Side-chain preferences of a minibinder against a TetR-type protein

A helical phenylalanine, with a tyrosine beside it and another phenylalanine one turn away, marks the binding site on this HTH tetR-type domain-containing protein from Actinomycetes. The binder is a helical protein of 77 residues. All structures and effects on binding are computed, not measured, and rest on how a structure prediction model judges the interface.

Target sequence: MPAKSKDSRPGGRSARVRAAVHRATVDLVQEVGAEKVTIPVVARRAGVNPSSLYRRWGTISALLADVAAQRQDEGAPELLGDLRKDLERAAVWTLTDLSQPGGVAFFRAEVAPDVDERRAGLRECLERVSTRFHAALEAAERRGESAPPLERVLDRVVAPLYFRVVFSIPETNEEYARGLVAELCDSGYGAASRPGRD

Starting binder sequence: MYEDVVKTVNKLDLSNPRDPGLMFFSMLFVVYYLKRQDQIELVKKILKVIEEILEKNKDNPSVREILEELRELKKKL

Predicted complex (target, then binder):
Amino acid sequence: MPAKSKDSRPGGRSARVRAAVHRATVDLVQEVGAEKVTIPVVARRAGVNPSSLYRRWGTISALLADVAAQRQDEGAPELLGDLRKDLERAAVWTLTDLSQPGGVAFFRAEVAPDVDERRAGLRECLERVSTRFHAALEAAERRGESAPPLERVLDRVVAPLYFRVVFSIPETNEEYARGLVAELCDSGYGAASRPGRD
Amino acid sequence: MYEDVVKTVNKLDLSNPRDPGLMFFSMLFVVYYLKRQDQIELVKKILKVIEEILEKNKDNPSVREILEELRELKKKL
Repeated sequence: MPAKSKDSRPGGRSARVRAAVHRATVDLVQEVGAEKVTIPVVARRAGVNPSSLYRRWGTISALLADVAAQRQDEGAPELLGDLRKDLERAAVWTLTDLSQPGGVAFFRAEVAPDVDERRAGLRECLERVSTRFHAALEAAERRGESAPPLERVLDRVVAPLYFRVVFSIPETNEEYARGLVAELCDSGYGAASRPGRD
Repeated sequence: MYEDVVKTVNKLDLSNPRDPGLMFFSMLFVVYYLKRQDQIELVKKILKVIEEILEKNKDNPSVREILEELRELKKKL
């Protein structure tokens, strides 16, 4: 049976369709806001059949979540191999991504109107956001370095950044983001109370 | 900070499909972040504003669910 060149194989036609749909979605979110973006509108903008979008993503919420996840993956800075610098770069990237046109809107679009879906979506969103920091922490541990637990990074760096951007608090800039990391690292050398020695 | 948070939540239109979810998210962020910063009185002030907005819109089932969650969060303060 011959392989179908238009099938959902990675890096082929299916990947090009996904990329076109993602670009259309990002553009539309910036133009009209995530709350007004629908599958038919995205399909028209991307030049694809709406049934393909319904089949592949099911709902506009699922499409927006997929776009948000892709943006997190694409923005990941290369790890430098120095934990403090890697955490600082992750913090600055997080601030920059949230501050772009559409950044907070994509985060908002992942939040469903149903309470149970909102809880699940918020947990998923937090996990996607934390992946970049987790990679830096794991790399440091593989190097034999002391590192804070992920929970501490989420509490001391990620949560303050999101809070301040979501609520438009003044002076939330790169220096602020790096300052959060400095406080984290200086507060017990990533070790807070324990990671073994020193 | 109070004024920035209140301005943000007042921009939400709970008749929009996603704005009830954004209100819920805002509510959780206020409690999670500010409570850990030992600012309970600020939390109470902000939650009162959110509650007033939710009460005005409780014809929406999603808003009623969020209002129930808000009341549970207030018990834990």

That phenylalanine is target F163, and its neighbours are Y162 and F167. The binder's N-terminus and first two helices meet this aromatic patch, while its helix 4 lies against target V115, R118 and R119. Each mutant is made from the best design so far and compared with it.

Mutant 1. With L34V, the binder is predicted to hold the target more loosely. Binder L34, in helix 2, rests against target F163, whereas the valine mutant has no reliable placement. The shorter, β-branched side chain may fail to reach the ring, and L34 stays.

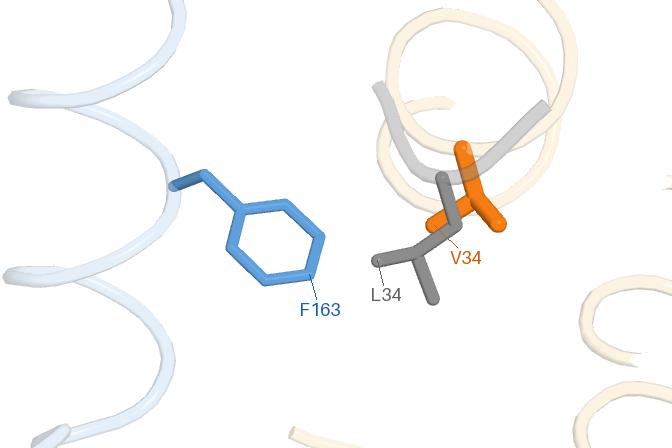
Binder L34V beside target F163, with the old side chain in gray, the new one in orange and the target in blue. Each close-up shows one of several predicted models, with close polar atoms joined by dashes; some don't hold up in repeat predictions, and the text doesn't count them.

Mutant 2. One would expect V5L to bind far more weakly than the best design so far. Binder V5, in helix 1, contacts target F167, and with leucine the model cannot settle on a bound arrangement. The space may be too tight for a larger side chain, and V5 stays.

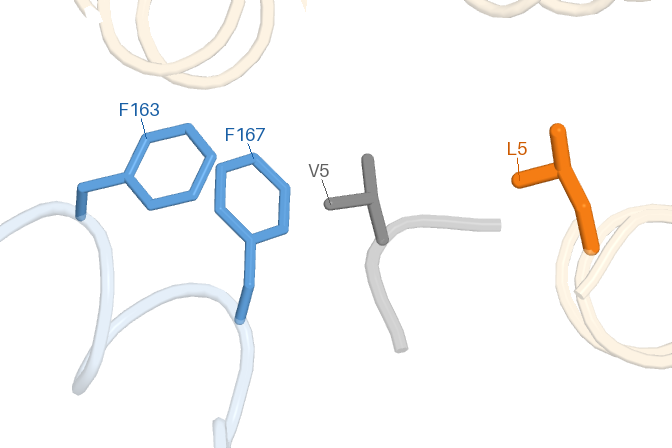
Binder V5L, laid onto the earlier design's pose, with target F163 and F167.

Mutant 3. Introduced into this binder, R18L is predicted to be neutral for binding. Binder R18, in helix 2, only grazes the target, while leucine lies against target A34, E35 and R108. Binder P17 also gains target E35, and binder F29 gains target A159. These added contacts bring no evident benefit, and the mutation is not retained.

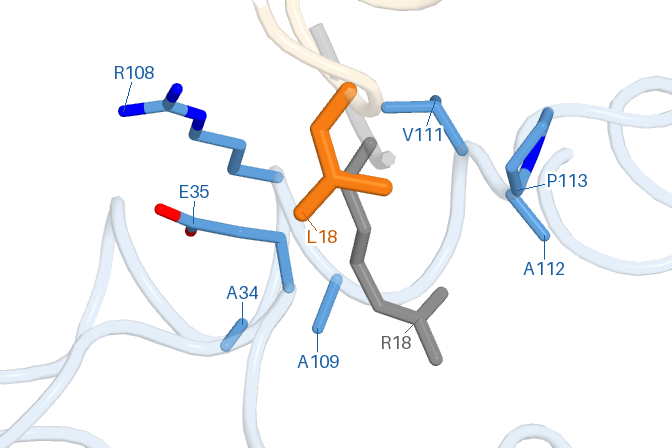
Binder R18L with nearby target residues, including A34, E35 and R108.

Mutant 4. When D19L+Y32W is applied, binding is expected to weaken. In helix 2, binder D19 has no steady partner and Y32 hydrogen-bonds to target D155; the mutant's placement is uncertain. Loss of the tyrosine hydroxyl is a plausible cause, but neither mutation is tested alone. Both are dropped.

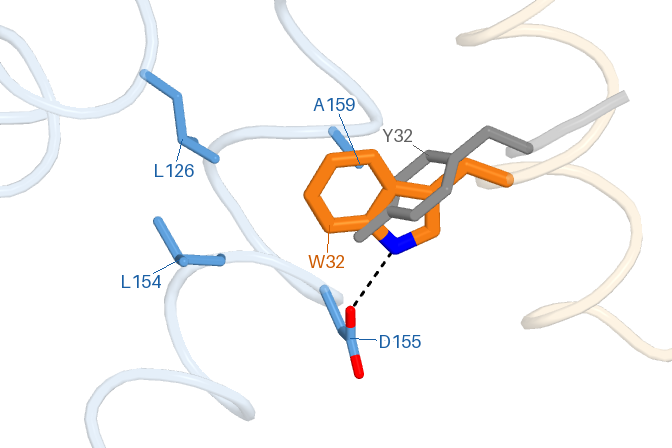
Binder Y32W with target L126, L154, D155 and A159.

Mutant 5. By the model's reckoning, M1Q is a far weaker binder than the best design so far. Binder M1, in the N-terminal loop, lies against target F163, and the mutant forms no convincing complex. Glutamine has a similar length, but its polar amide probably suits the ring less well. M1 stays.

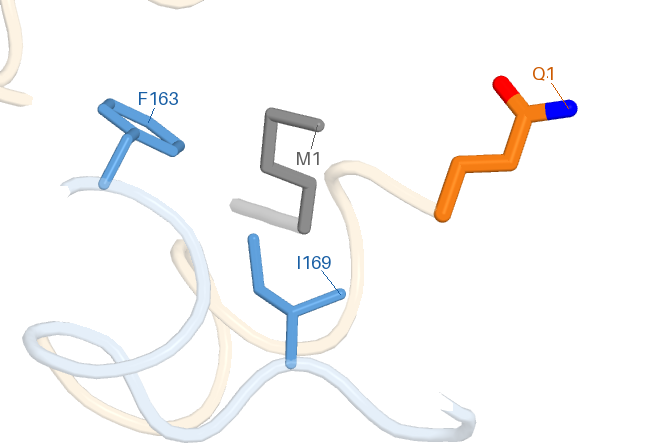
Binder M1Q, laid onto the earlier design's pose, with target F163 and I169.

Mutant 6. With Y33N, predicted binding is much looser. Binder Y33, in helix 2, covers target P160 and F163, while the asparagine mutant cannot be placed reliably. A small polar residue presumably cannot replace the ring on this nonpolar surface, and Y33 stays.

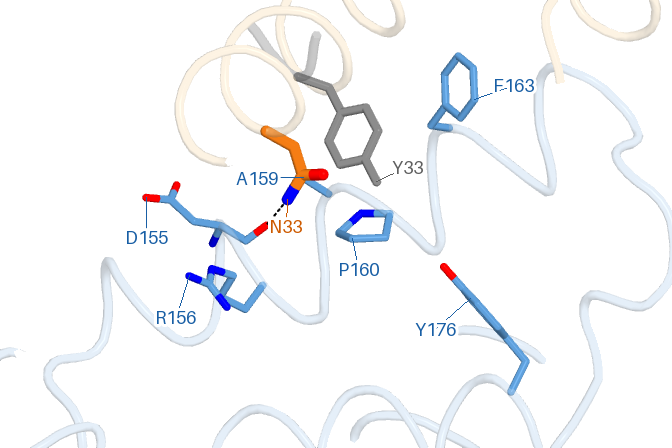
Binder Y33N with nearby target residues, including A159, P160 and F163.

Mutant 7. One would expect F29L to bind more tightly than the best design so far. Binder F29, in helix 2, contacts target Y162, whereas leucine also reaches F163, V166 and F167. Its compact, branched end appears to fit among the target's rings better than another flat ring does. F29L is carried forward.

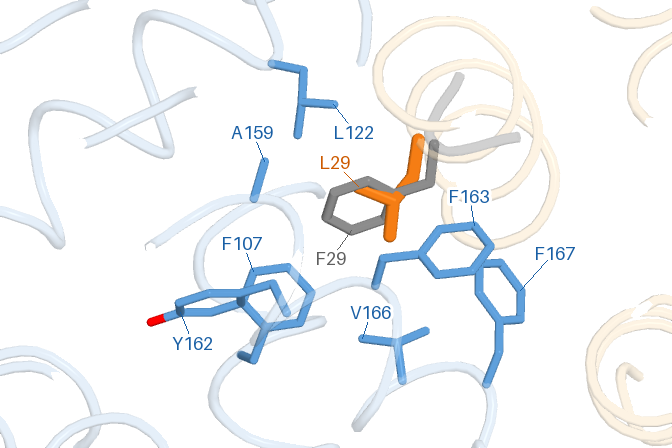
Binder F29L with nearby target residues, including Y162, F163, V166 and F167.

Mutant 8. Introduced into this binder, R36N leaves predicted binding about the same. Binder R36, in helix 2, forms a salt bridge with target D155, which asparagine hardly reaches. The bridge seems to add little, perhaps because water solvates both charges well. The mutation is not retained.

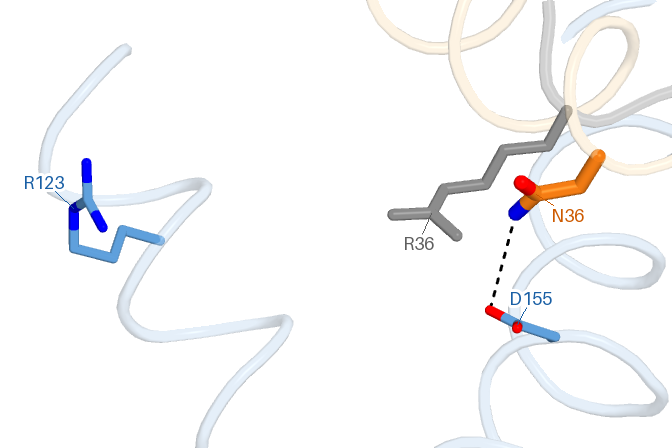
Binder R36N with target R123 and D155.

Mutant 9. When L29A is applied, binding is expected to weaken sharply. Binder L29 touches target Y162, F163, V166 and F167, but alanine keeps only F167. The salt bridge from binder E65 to target R118 also disappears. A methyl group probably leaves the pocket underfilled, and L29 stays.

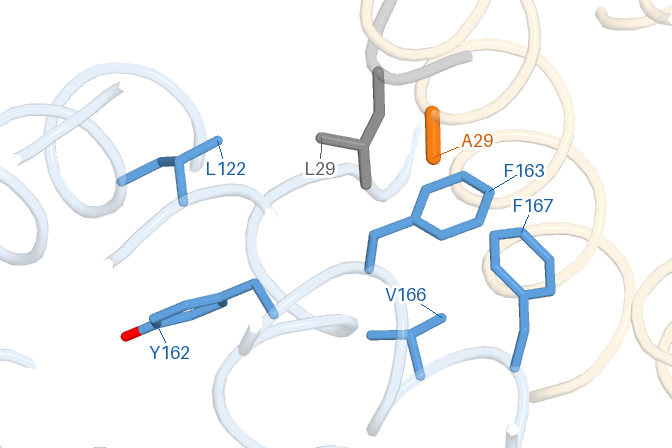
Binder L29A with target L122, Y162, F163, V166 and F167.

Mutant 10. By the model's reckoning, L28H is a stronger binder than the best design so far. Binder L28, in helix 2, only brushes target L122, while histidine settles against it. The gain may come from the shape of the imidazole ring, since no new hydrogen bond appears. L28H is carried forward with F29L.

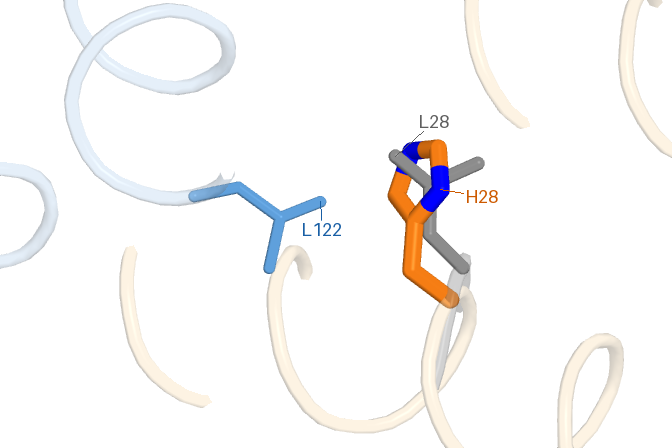
Binder L28H with target L122.

Mutant 11. With L34E+E69H, the binder is predicted to hold the target far more loosely. Binder L34 contacts target F163, and binder E69, in helix 4, touches target V115 and pairs with R119. The mutant has no dependable bound structure. A charge beside the ring, a lost salt bridge or both could be responsible, and neither mutation is kept.

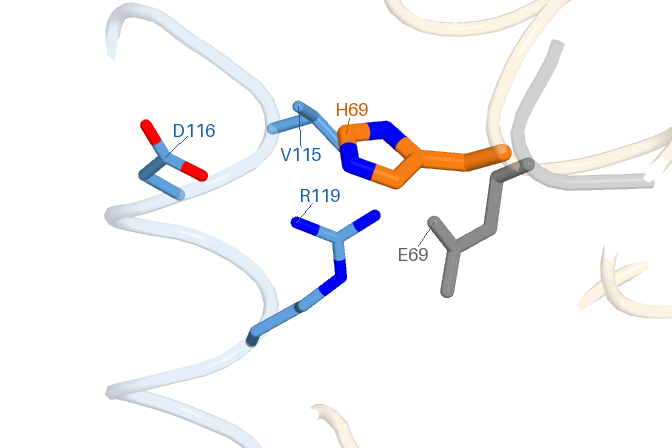
Binder E69H, laid onto the earlier design's pose, with target V115, D116 and R119.

Mutant 12. One would expect L29A, now alongside H28, to bind far more weakly than the best design so far. Alanine keeps target Y162 and V166 but loses F163 and F167. Binder Y32 trades its hydrogen bond to target D155 for contact with L126 and Y162, and the backbone of binder F25 hydrogen-bonds to target Y162. These adjustments apparently cannot replace the leucine, which stays.

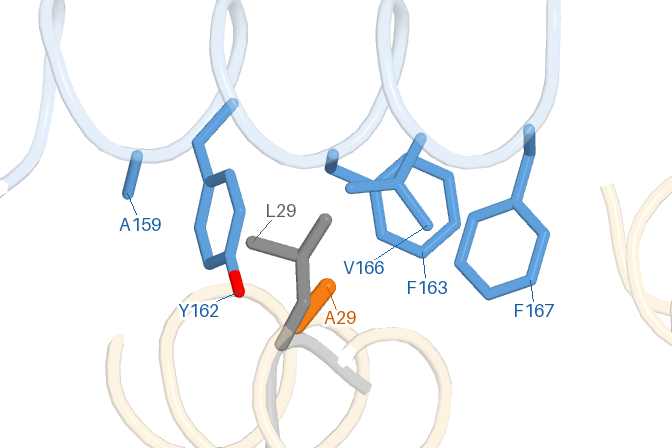
Binder L29A with target A159, Y162, F163, V166 and F167.

Mutant 13. Introduced into this binder, P20D+F25M is a predicted setback for binding. In helix 2, binder P20 scarcely meets target R118, and aspartate forms a salt bridge with it. Binder F25 contacts target F107, L122, Y162 and V166, whereas methionine finds no steady partner. Lost aromatic packing may outweigh the new bridge, although the two effects are not separated. Both mutations are dropped.

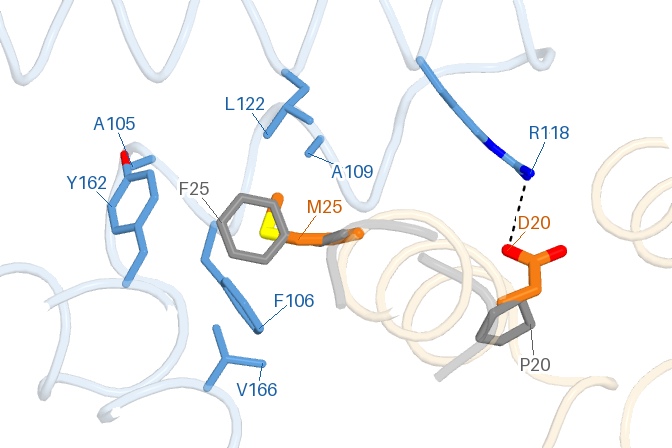
Binder P20D+F25M with nearby target residues, including R118, L122, Y162 and V166.

Mutant 14. When R18F+L22I is applied, binding is expected to strengthen. Binder R18 here touches target E110, while phenylalanine spreads across A34, E35, L64 and V111. One turn along helix 2, binder L22 only skims target V104 and E110, whereas isoleucine rests on F106. Binder F25 also gains target A109. Broader nonpolar contact probably explains the result, though neither mutation can be credited alone. Both are carried forward.

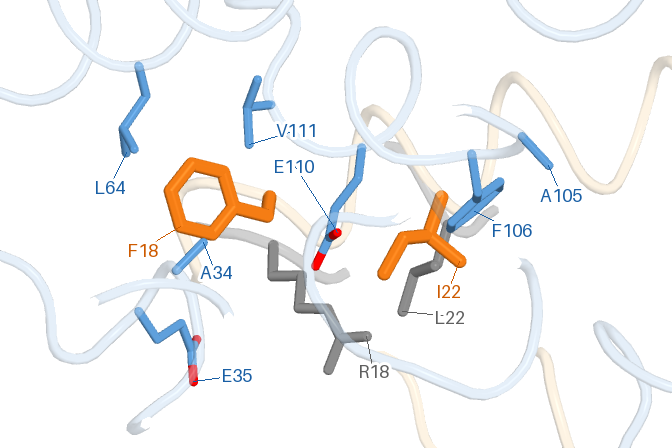
Binder R18F+L22I with nearby target residues, including A34, E35, L64, F106 and V111.

Mutant 15. By the model's reckoning, M1I is a far weaker binder than the best design so far. Isoleucine still touches target F163, but binder F18 loses target L64 and V111, and binder I22 loses target F106. The local contact does not explain the result, although β-branching might shift how the binder sits. M1 stays.

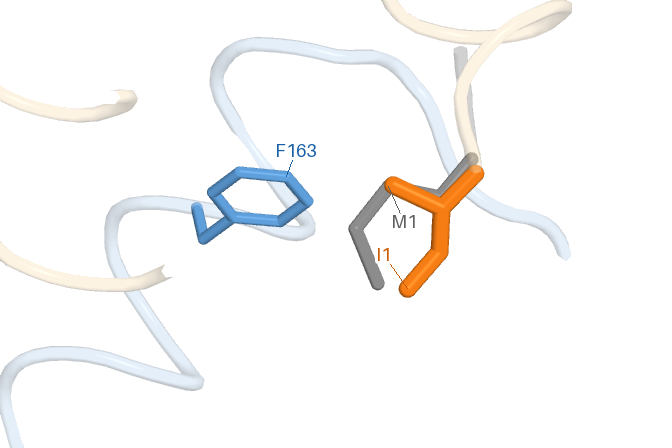
Binder M1I with target F163.

Mutant 16. With P17Y+L29Y, predicted binding is much looser. Binder P17, in a loop, only grazes target E35, while binder L29 sits within the aromatic patch; the mutant has no reliable placement. Crowding by tyrosine would agree with leucine outperforming phenylalanine there, but P17Y may also contribute. Neither mutation is kept.

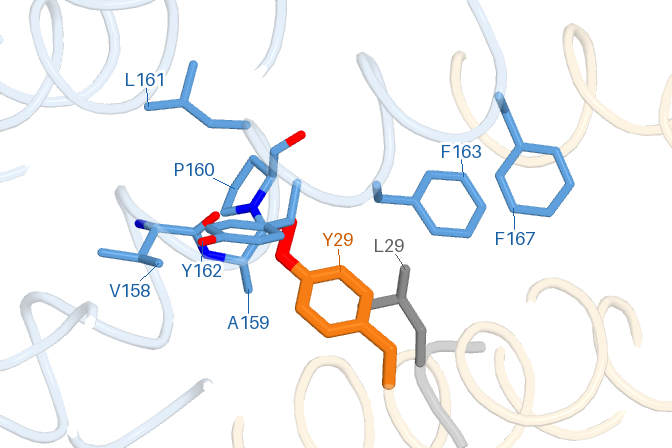
Binder L29Y with nearby target residues, including A159, Y162, F163 and F167.

Mutant 17. One would expect E69S to bind far more weakly than the best design so far. Binder E69 forms a salt bridge with target R119, which serine hardly reaches. Binder F24 gains target V115, but binder I22 and F25 lose target F106 and A109, respectively, and binder E65 loses its hydrogen bond to the target V115 backbone. The bridge may help position the whole binder, and E69 stays.

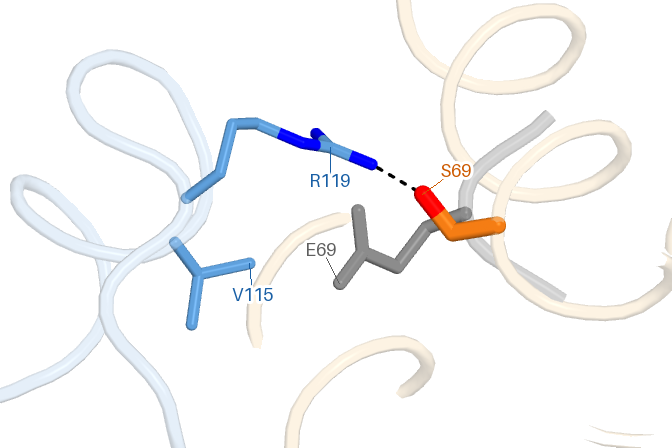
Binder E69S with target V115 and R119.

The best design overall carries R18F+L22I+L28H+F29L. It is predicted to bind far better than the starting design, and its interface is modelled with confidence.

Final binder sequence: MYEDVVKTVNKLDLSNPFDPGIMFFSMHLVVYYLKRQDQIELVKKILKVIEEILEKNKDNPSVREILEELRELKKKL

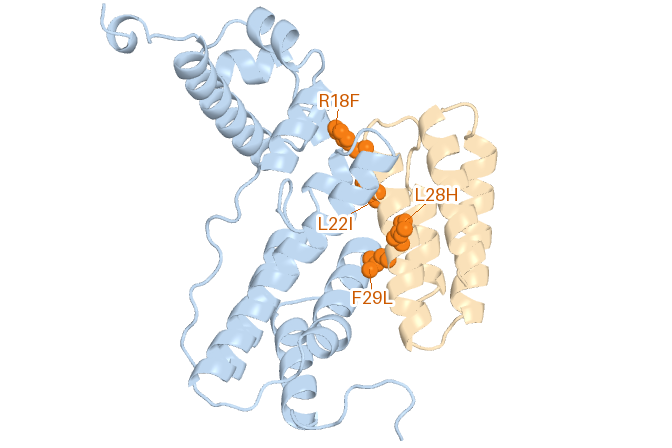
The whole final complex, with the target in pale blue, the binder in pale orange and the side chains that differ from the start as orange spheres.

The predictions favor closely fitted nonpolar side chains around target Y162, F163, V166 and F167. Binder position 29 does best with leucine, alanine appearing too small and phenylalanine less well shaped. Around it, the model prefers flexible methionine at 1, compact valine at 5, tyrosine at 33 and leucine at 34. Elsewhere on helix 2, it favors histidine at 28 against target L122, and phenylalanine at 18 together with isoleucine at 22. Binder F25 and Y32 also seem worth keeping, although that evidence comes from paired mutations.

Among the charges, the predictions favor glutamate at binder position 69 opposite target R119, whereas the salt bridge from position 36 appears dispensable. They argue against polar amides at binder positions 1 and 33, and against assuming that similar hydrophobic residues are interchangeable: M1I, V5L and L34V all weaken predicted binding.